The starting design is a nanobody that lies against a helical patch of a MazG nucleotide pyrophosphohydrolase domain protein, using all three CDR loops and part of its framework. Every structure and every change in binding described here comes from computation, with nothing measured. Numbering is sequential along each chain, not by an antibody scheme.

Target: MRIRDFQNWILEKYGQRDNERGTSGTFMWFIEEVGELATALHGDDIDNKHEEFADVFAWLCTLANINGVDLEKAIEKYTVKGVEGFK

Starting nanobody: QVQLVESGGGLVQAGGSLRLSCVVSGSVSDKYLLGWYRQAPGKQRELVAAISSSGLIAYVDSVKGRFTISKDNAKKTVYLQMNSLKPEDTADYFCNLEQKGEELTDVWGQGTQVTVSS

In silico complex, binder last:
Amino acid sequence: MRIRDFQNWILEKYGQRDNERGTSGTFMWFIEEVGELATALHGDDIDNKHEEFADVFAWLCTLANINGVDLEKAIEKYTVKGVEGFK
Amino acid sequence: QVQLVESGGGLVQAGGSLRLSCVVSGSVSDKYLLGWYRQAPGKQRELVAAISSSGLIAYVDSVKGRFTISKDNAKKTVYLQMNSLKPEDTADYFCNLEQKGEELTDVWGQGTQVTVSS
């Protein structure tokens, strides 16, 4: 599955509710999930680590959808520009 | 089963104040977002203010500095203090609880009407 396909899947399933919550509410959930990931990284439960990475990534994709960002395009900063992109 | 009951709506003159209350009953998960949404006629429902289980607070830009969200954990009540009310604040106001268990789930109150006359 491509990143863009996952963004579209999230948009189709959650888009209306995500738009009601908006950027501010969605960012609050993103920060909460980053905290959960930090907790998981201190442990040794690989299944929990997989879950928390997936949750953080899904909330980032939701933020991108709400704000009109195509993440596959955005990462071209690194994958196309390479060292130039860091200048 | 979680239930939300809103109160405090009514008719108020522009520049006035109202305080909305939402009483939360039942068991709430460790991870939640508790907030106020509003819906004006013909418009989509939008977040107004929210407070998270970890104590983060957010507001929509149009109410910043005028509205304050707070909670009383002992009373299991969330408040929205609305000051300097404007006619464009006229809407149905809904209390919402989003909870993360195995899945993200929603609970909504019935809503309370706020009408701001010019």

In the middle of the site, the target's M28 and W29 meet the binder's L33, with A50 and A58 also against the methionine and L104 against the tryptophan. To one side, the target's R17, E20 and R21 face the framework and CDR3. To the other, its acidic E32, E33 and E36 meet the binder's S52, S54, K100 and K31. Each round makes substitutions in the parent sequence, meaning the best design so far, and is compared with it.

Round 1 makes Y32R, S52V and L104I. Y32 grazes target W29, S52 hydrogen bonds to target E32, and L104 rests on target W29 and W59. The result is a predicted loss. I104 keeps both tryptophans, but V52 trades its hydrogen bond for contact with target M28, and the backbone hydrogen bond from binder L47 to target E20 disappears. The lost bonds may matter, though no one substitution can be blamed.

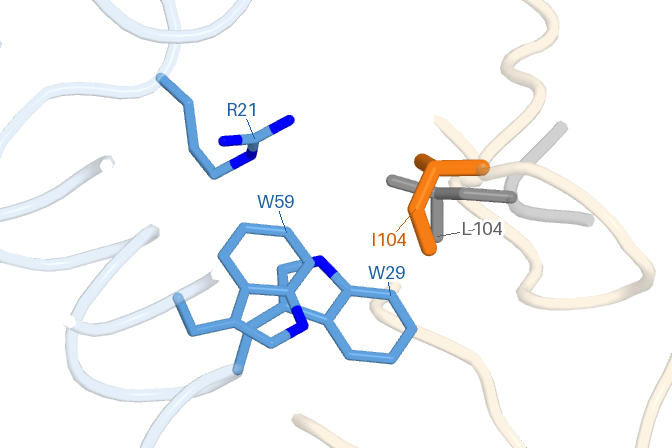
L104I beside target R21, W29 and W59, with the old side chain gray, the new one orange and target residues blue. In every panel, a dashed line is a polar contact in that particular model; the discussion ignores those that don't recur across predictions.

Round 2 combines S52G, E98T and L104M. Besides the S52 and L104 contacts just described, this involves E98, which forms salt bridges with target R17 and R21 and hydrogen bonds to target W29. The predicted loss is large, and the nanobody cannot be placed reliably. Threonine lacks glutamate's charge and reach, which is one plausible cause.

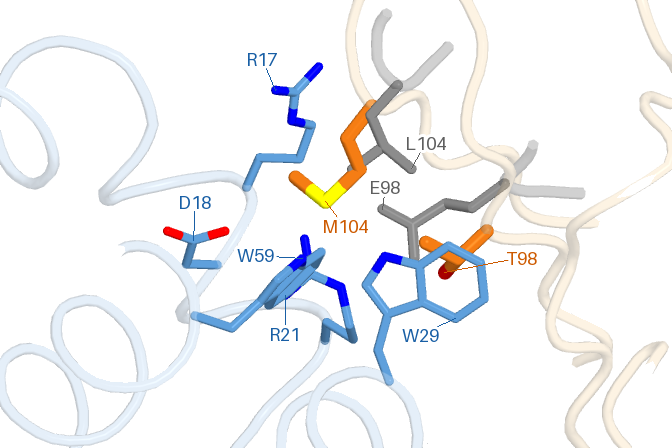
L104M and E98T with target R17, D18, R21, W29 and W59.

Round 3 pairs L33M with D106E. L33 nestles among target R21, G25, M28 and W29, while D106 forms a salt bridge with target R17. Predicted binding is essentially unchanged, so the parent stays. M33 holds target M28 and W29, and E106 keeps the bridge, so the main chemistry is preserved.

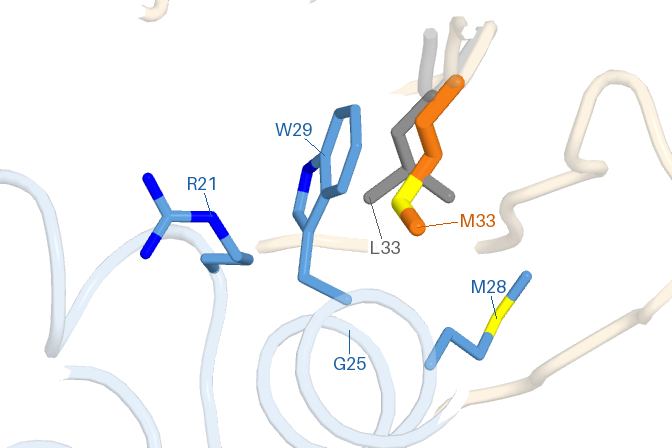
L33M among target R21, G25, M28 and W29.

In round 4, L33I changes that same central leucine, and N96H replaces an asparagine that hydrogen bonds to target R17. A predicted loss follows. H96 still bonds to the arginine, but I33 misses target R21 and G25, and the L47 backbone bond goes. Either the branched isoleucine or the bulkier histidine could be shifting the fit.

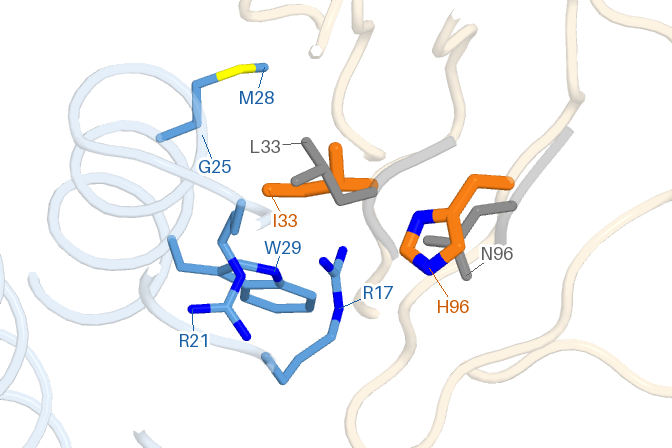
L33I and N96H with target R17, R21, G25, M28 and W29.

Round 5 tests L33W alone, at the leucine lying over target G25, M28 and W29. It brings a large predicted loss, with no dependable bound model. The hollow left by the target's glycine is probably too small for an indole ring.

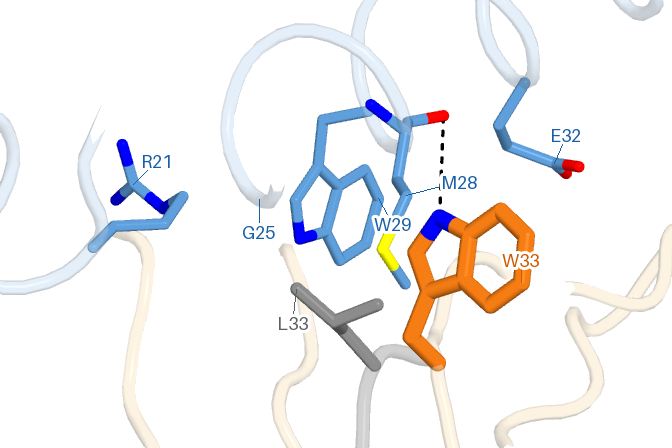
L33W with target R21, G25, M28, W29 and E32.

Round 6 makes A50V, at an alanine touching target M28, and N96E, at the hydrogen bond to target R17. This comes out as a predicted loss. V50 still meets the methionine and E96 forms a salt bridge with the arginine, but binder Y37 leaves target R21 and the L47 backbone bond is lost. The new charge pair apparently does not make up for poorer framework seating.

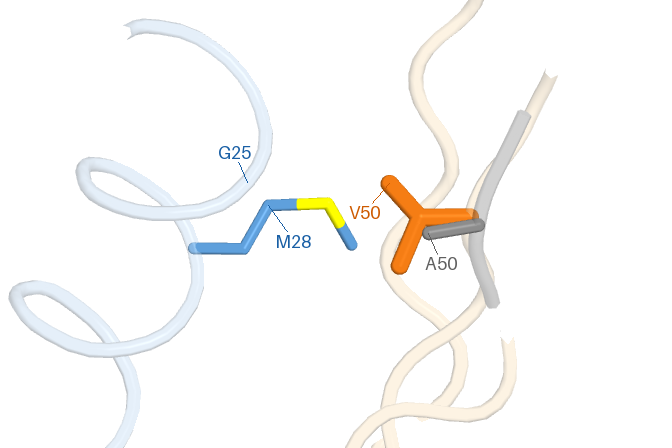
A50V near target G25 and M28.

Round 7 tries E103I, at a CDR3 residue with no lasting hold on the target. There is no appreciable predicted change. The isoleucine makes no lasting contact either, which likely explains the indifference.

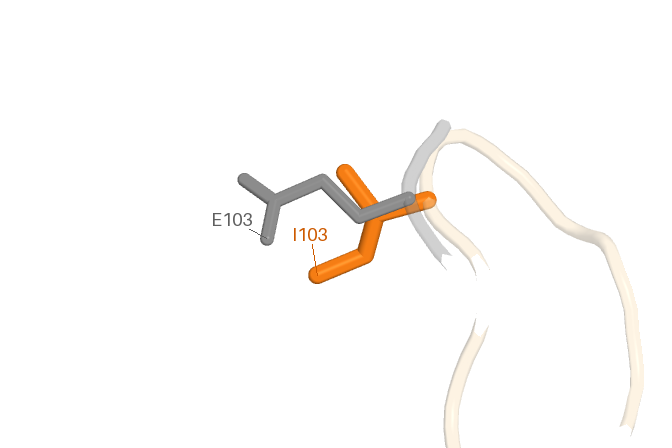
E103I, with no target residue close enough to draw.

Round 8 brings Y32F, I51V and Y59T, whose original residues only brush target W29, M28 and S24, respectively. The prediction stays about level. F32 and V51 remain marginal and T59 falls out of contact, suggesting that these side chains contribute little.

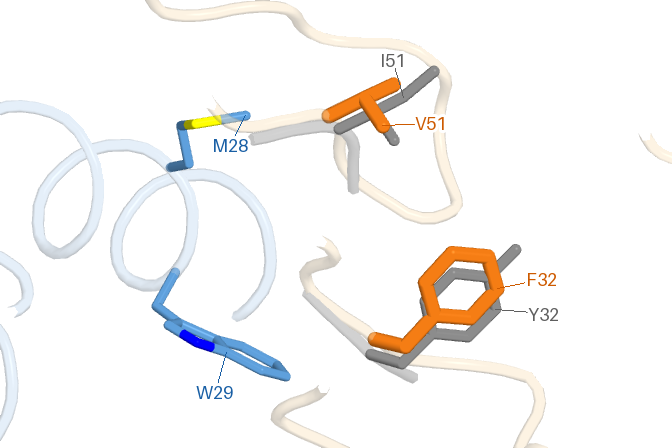
Y32F and I51V near target M28 and W29.

Round 9 combines L33F, S54A and E98H, replacing the central leucine, a serine that hydrogen bonds to target E32, and the glutamate bridging target R17 and R21. A large predicted loss results, and no convincing complex emerges. Aromatic bulk at 33 and removal of the acid at 98 are both suspects, given rounds 5 and 2.

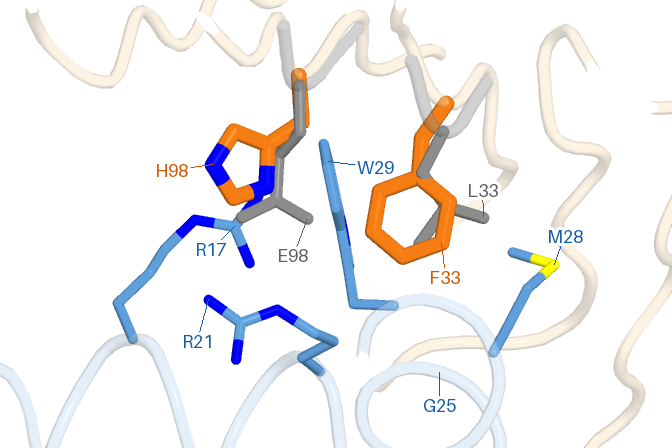
L33F and E98H with target R17, R21, G25, M28 and W29.

Round 10 makes L33M by itself, again replacing the leucine among target R21, G25, M28 and W29. It gives a predicted gain and becomes the parent sequence. M33 covers target G25, M28 and W29, and binder R45 now also lies against target E20. A flexible, unbranched chain may suit this tight space best. In round 3, D106E may have masked the benefit, though the contacts do not show how.

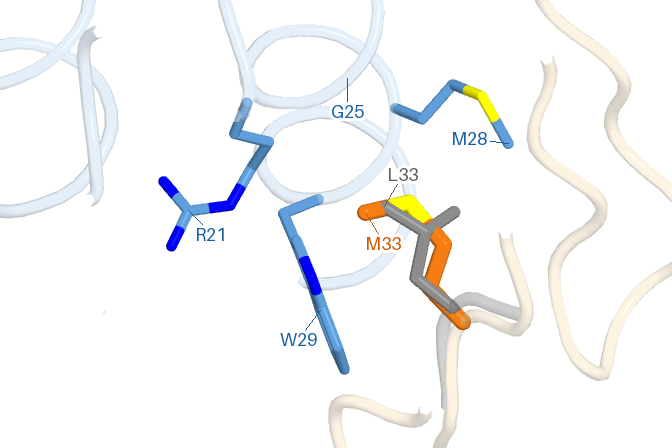
L33M against target R21, G25, M28 and W29.

Round 11 pairs S52T, at the serine bonded to target E32, with A58E, at an alanine against target S24 and M28. The pair produces a predicted loss. T52 keeps the hydrogen bond and adds target M28, and E58 retains the alanine's partners. However, binder K31 loses its salt bridge to target E36, and L47 lets go of target E20 and R21. A larger, charged residue at 58 may be nudging the nanobody aside.

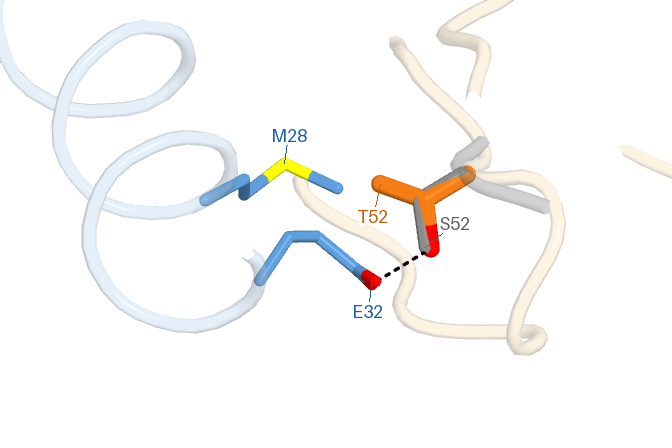
S52T with target M28 and E32.

Round 12 makes Y32G and S53V. The tyrosine skims target W29, and the serine has no regular partner. Neither a gain nor a loss is predicted, and the parent stays. Both positions remain peripheral, so even removing the whole aromatic ring seems tolerable.

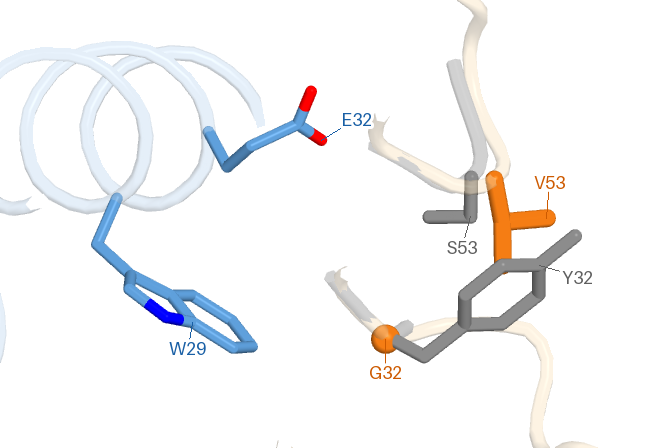
Y32G and S53V near target W29 and E32.

Round 13 introduces Y32D, I57K and N96R. Y32 and I57 lightly touch target W29 and M28, respectively, and N96 bonds to target R17. Here the predicted loss is large. R96 reaches target E20 for a salt bridge but sits close to the positive target R17, while hydrogen bonds from binder Y37 to that arginine and from E98 to target W29 vanish. Repulsion and crowding are likely contributors.

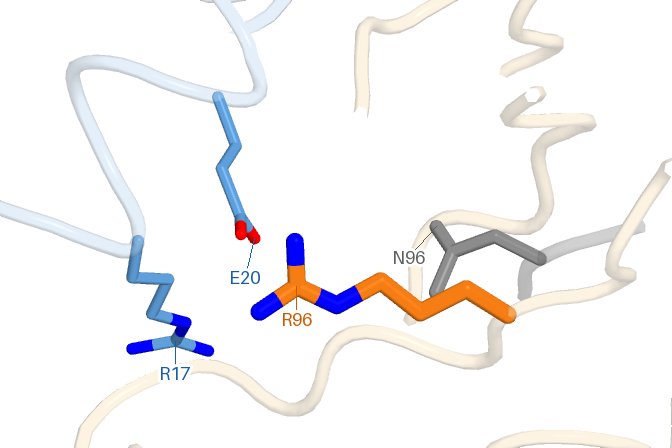
N96R with target R17 and E20.

Round 14 makes S52M, N96E and E98Y, replacing the polar partners of target E32, R17 and R21. Together they cause a large predicted loss. M52 spreads over target M28, W29 and E32, and E96 bridges to target R17. Y98 lies against target W29 and W59 but gives up the glutamate's salt bridges and hydrogen bond. Added nonpolar contact seems a poor replacement for these, although E98 is not changed in isolation.

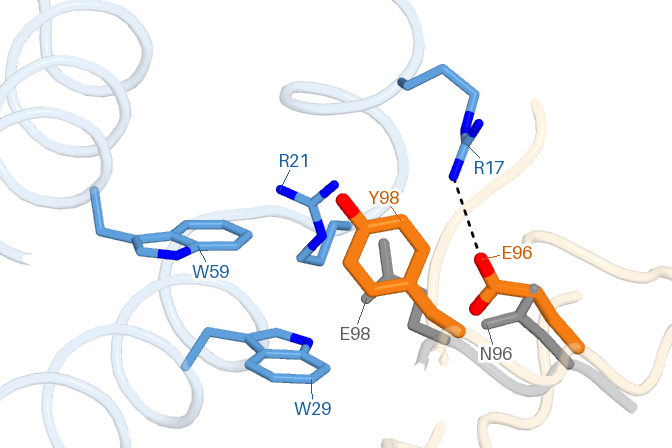
E98Y and N96E with target R17, R21, W29 and W59.

Round 15 combines K31R, Q99E and D106R. K31 forms a salt bridge with target E36, Q99 has no consistent contact, and D106 pairs with target R17. The set earns a predicted gain and is carried forward. R31 bridges target E32, E33 and E36, R106 lies along target R17 while pairing with target E20, and E99 just brushes target W29. Binder S52, S54 and Y37 lose their hydrogen bonds. Arginine's broad charged head, able to serve several acids at once, plausibly outweighs that cost, but the credit belongs to the set.

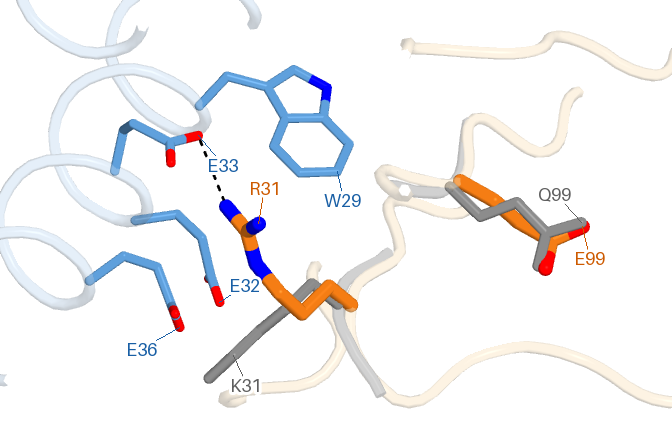
K31R and Q99E with target W29, E32, E33 and E36.

Round 16 makes D30R and S52I. D30 has no stable partner, and S52 by now only grazes target M28. The outcome is a predicted gain, and both enter the parent sequence. R30 forms a salt bridge with target E36, while I52 fits against target M28, W29 and E32. Either could be responsible. Unlike in the earlier attempts at 52, the serine has no hydrogen bond left to lose, which may make a hydrophobic replacement easier.

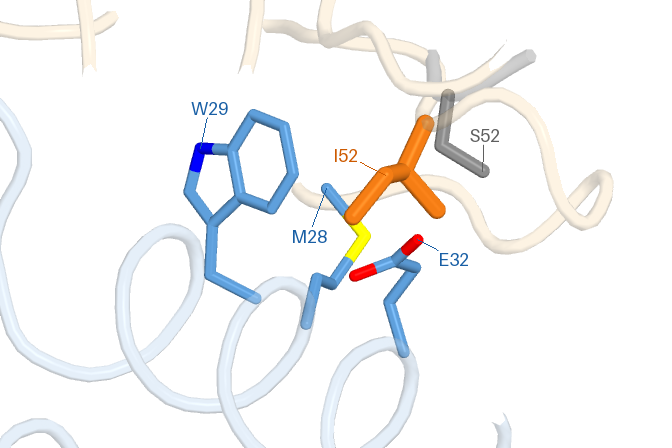
S52I against target M28, W29 and E32.

Round 17 tries L56I, at a leucine resting on target M28. Predicted binding holds about steady, and the leucine stays. Isoleucine makes the same contact, so branching seems unimportant here.

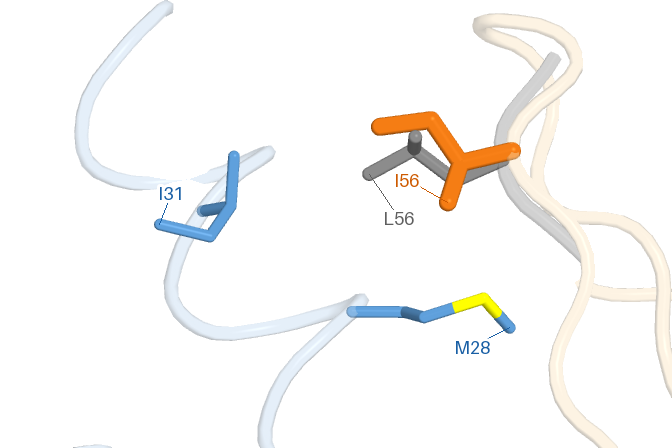
L56I near target M28 and I31.

Round 18 pairs R31K with A50V. R31 bridges target E32, E33 and E36, and A50 now has only slight contact with target M28. The predicted loss is large. K31 keeps a salt bridge only with target E33, V50 finds no partner, and the L47 backbone bond breaks. This fits a preference for arginine at 31, but A50V also accompanied the loss of that bond in round 6 and may share the blame.

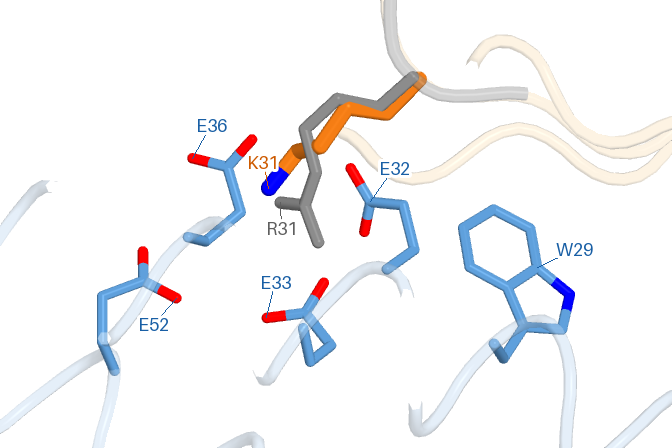
R31K with target W29, E32, E33, E36 and E52.

Round 19 makes I52S and R106E. I52 covers target M28, W29 and E32, and R106 touches target R17 while pairing with target E20. This yields a predicted loss. S52 hardly reaches the methionine, and E106 switches its salt bridge to target R17, as binder Q44 and R45 lose close contact with target E20. Thinner hydrophobic cover and a looser hold on that glutamate could each contribute.

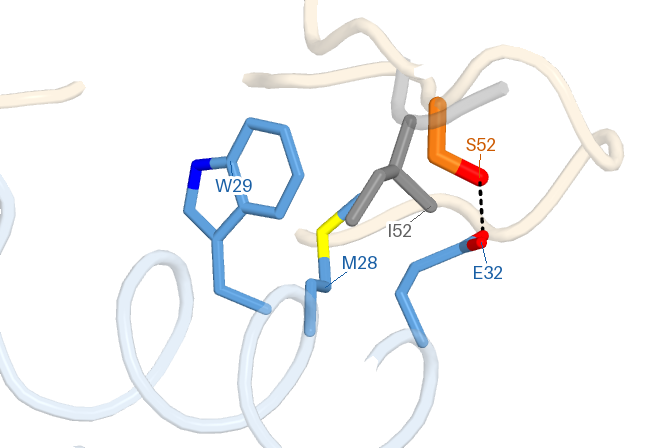
I52S with target M28, W29 and E32.

The best design overall is the one from round 16, carrying D30R, K31R, L33M, S52I, Q99E and D106R. It shows a large predicted gain over the start, and its interface is modelled with confidence.

Final nanobody: QVQLVESGGGLVQAGGSLRLSCVVSGSVSRRYMLGWYRQAPGKQRELVAAIISSGLIAYVDSVKGRFTISKDNAKKTVYLQMNSLKPEDTADYFCNLEEKGEELTRVWGQGTQVTVSS

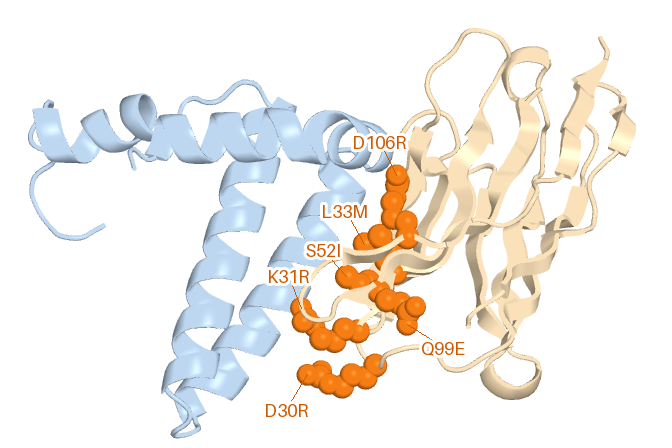
The final complex, with the target pale blue, the binder pale orange and the side chains that differ from the start as orange spheres.

For this target, the predictions favor a snug hydrophobic center flanked by matched charges. Over target G25, M28 and W29, they favor methionine at binder position 33, the only gain traced to a single substitution. The best design surrounds it with I52, leucine at 56 (isoleucine does about as well), alanines at 50 and 58, and L104 against target W29 and W59.

At the edges, the favored designs have arginines at binder positions 30 and 31 facing target E32, E33 and E36, and another at 106 for target E20. They keep K100 for target D55, E98 for target R21 and W29, and a framework seated so that the L47 backbone bonds to target E20.

The predictions argue against aromatic rings at binder position 33 and, less directly because these changes came in groups, against removing the acid at 98, replacing N96, or enlarging the alanines at 50 and 58. Positions 32, 51, 53, 59 and 103 accept the conservative or uncharged replacements in rounds 7, 8 and 12 with little predicted effect.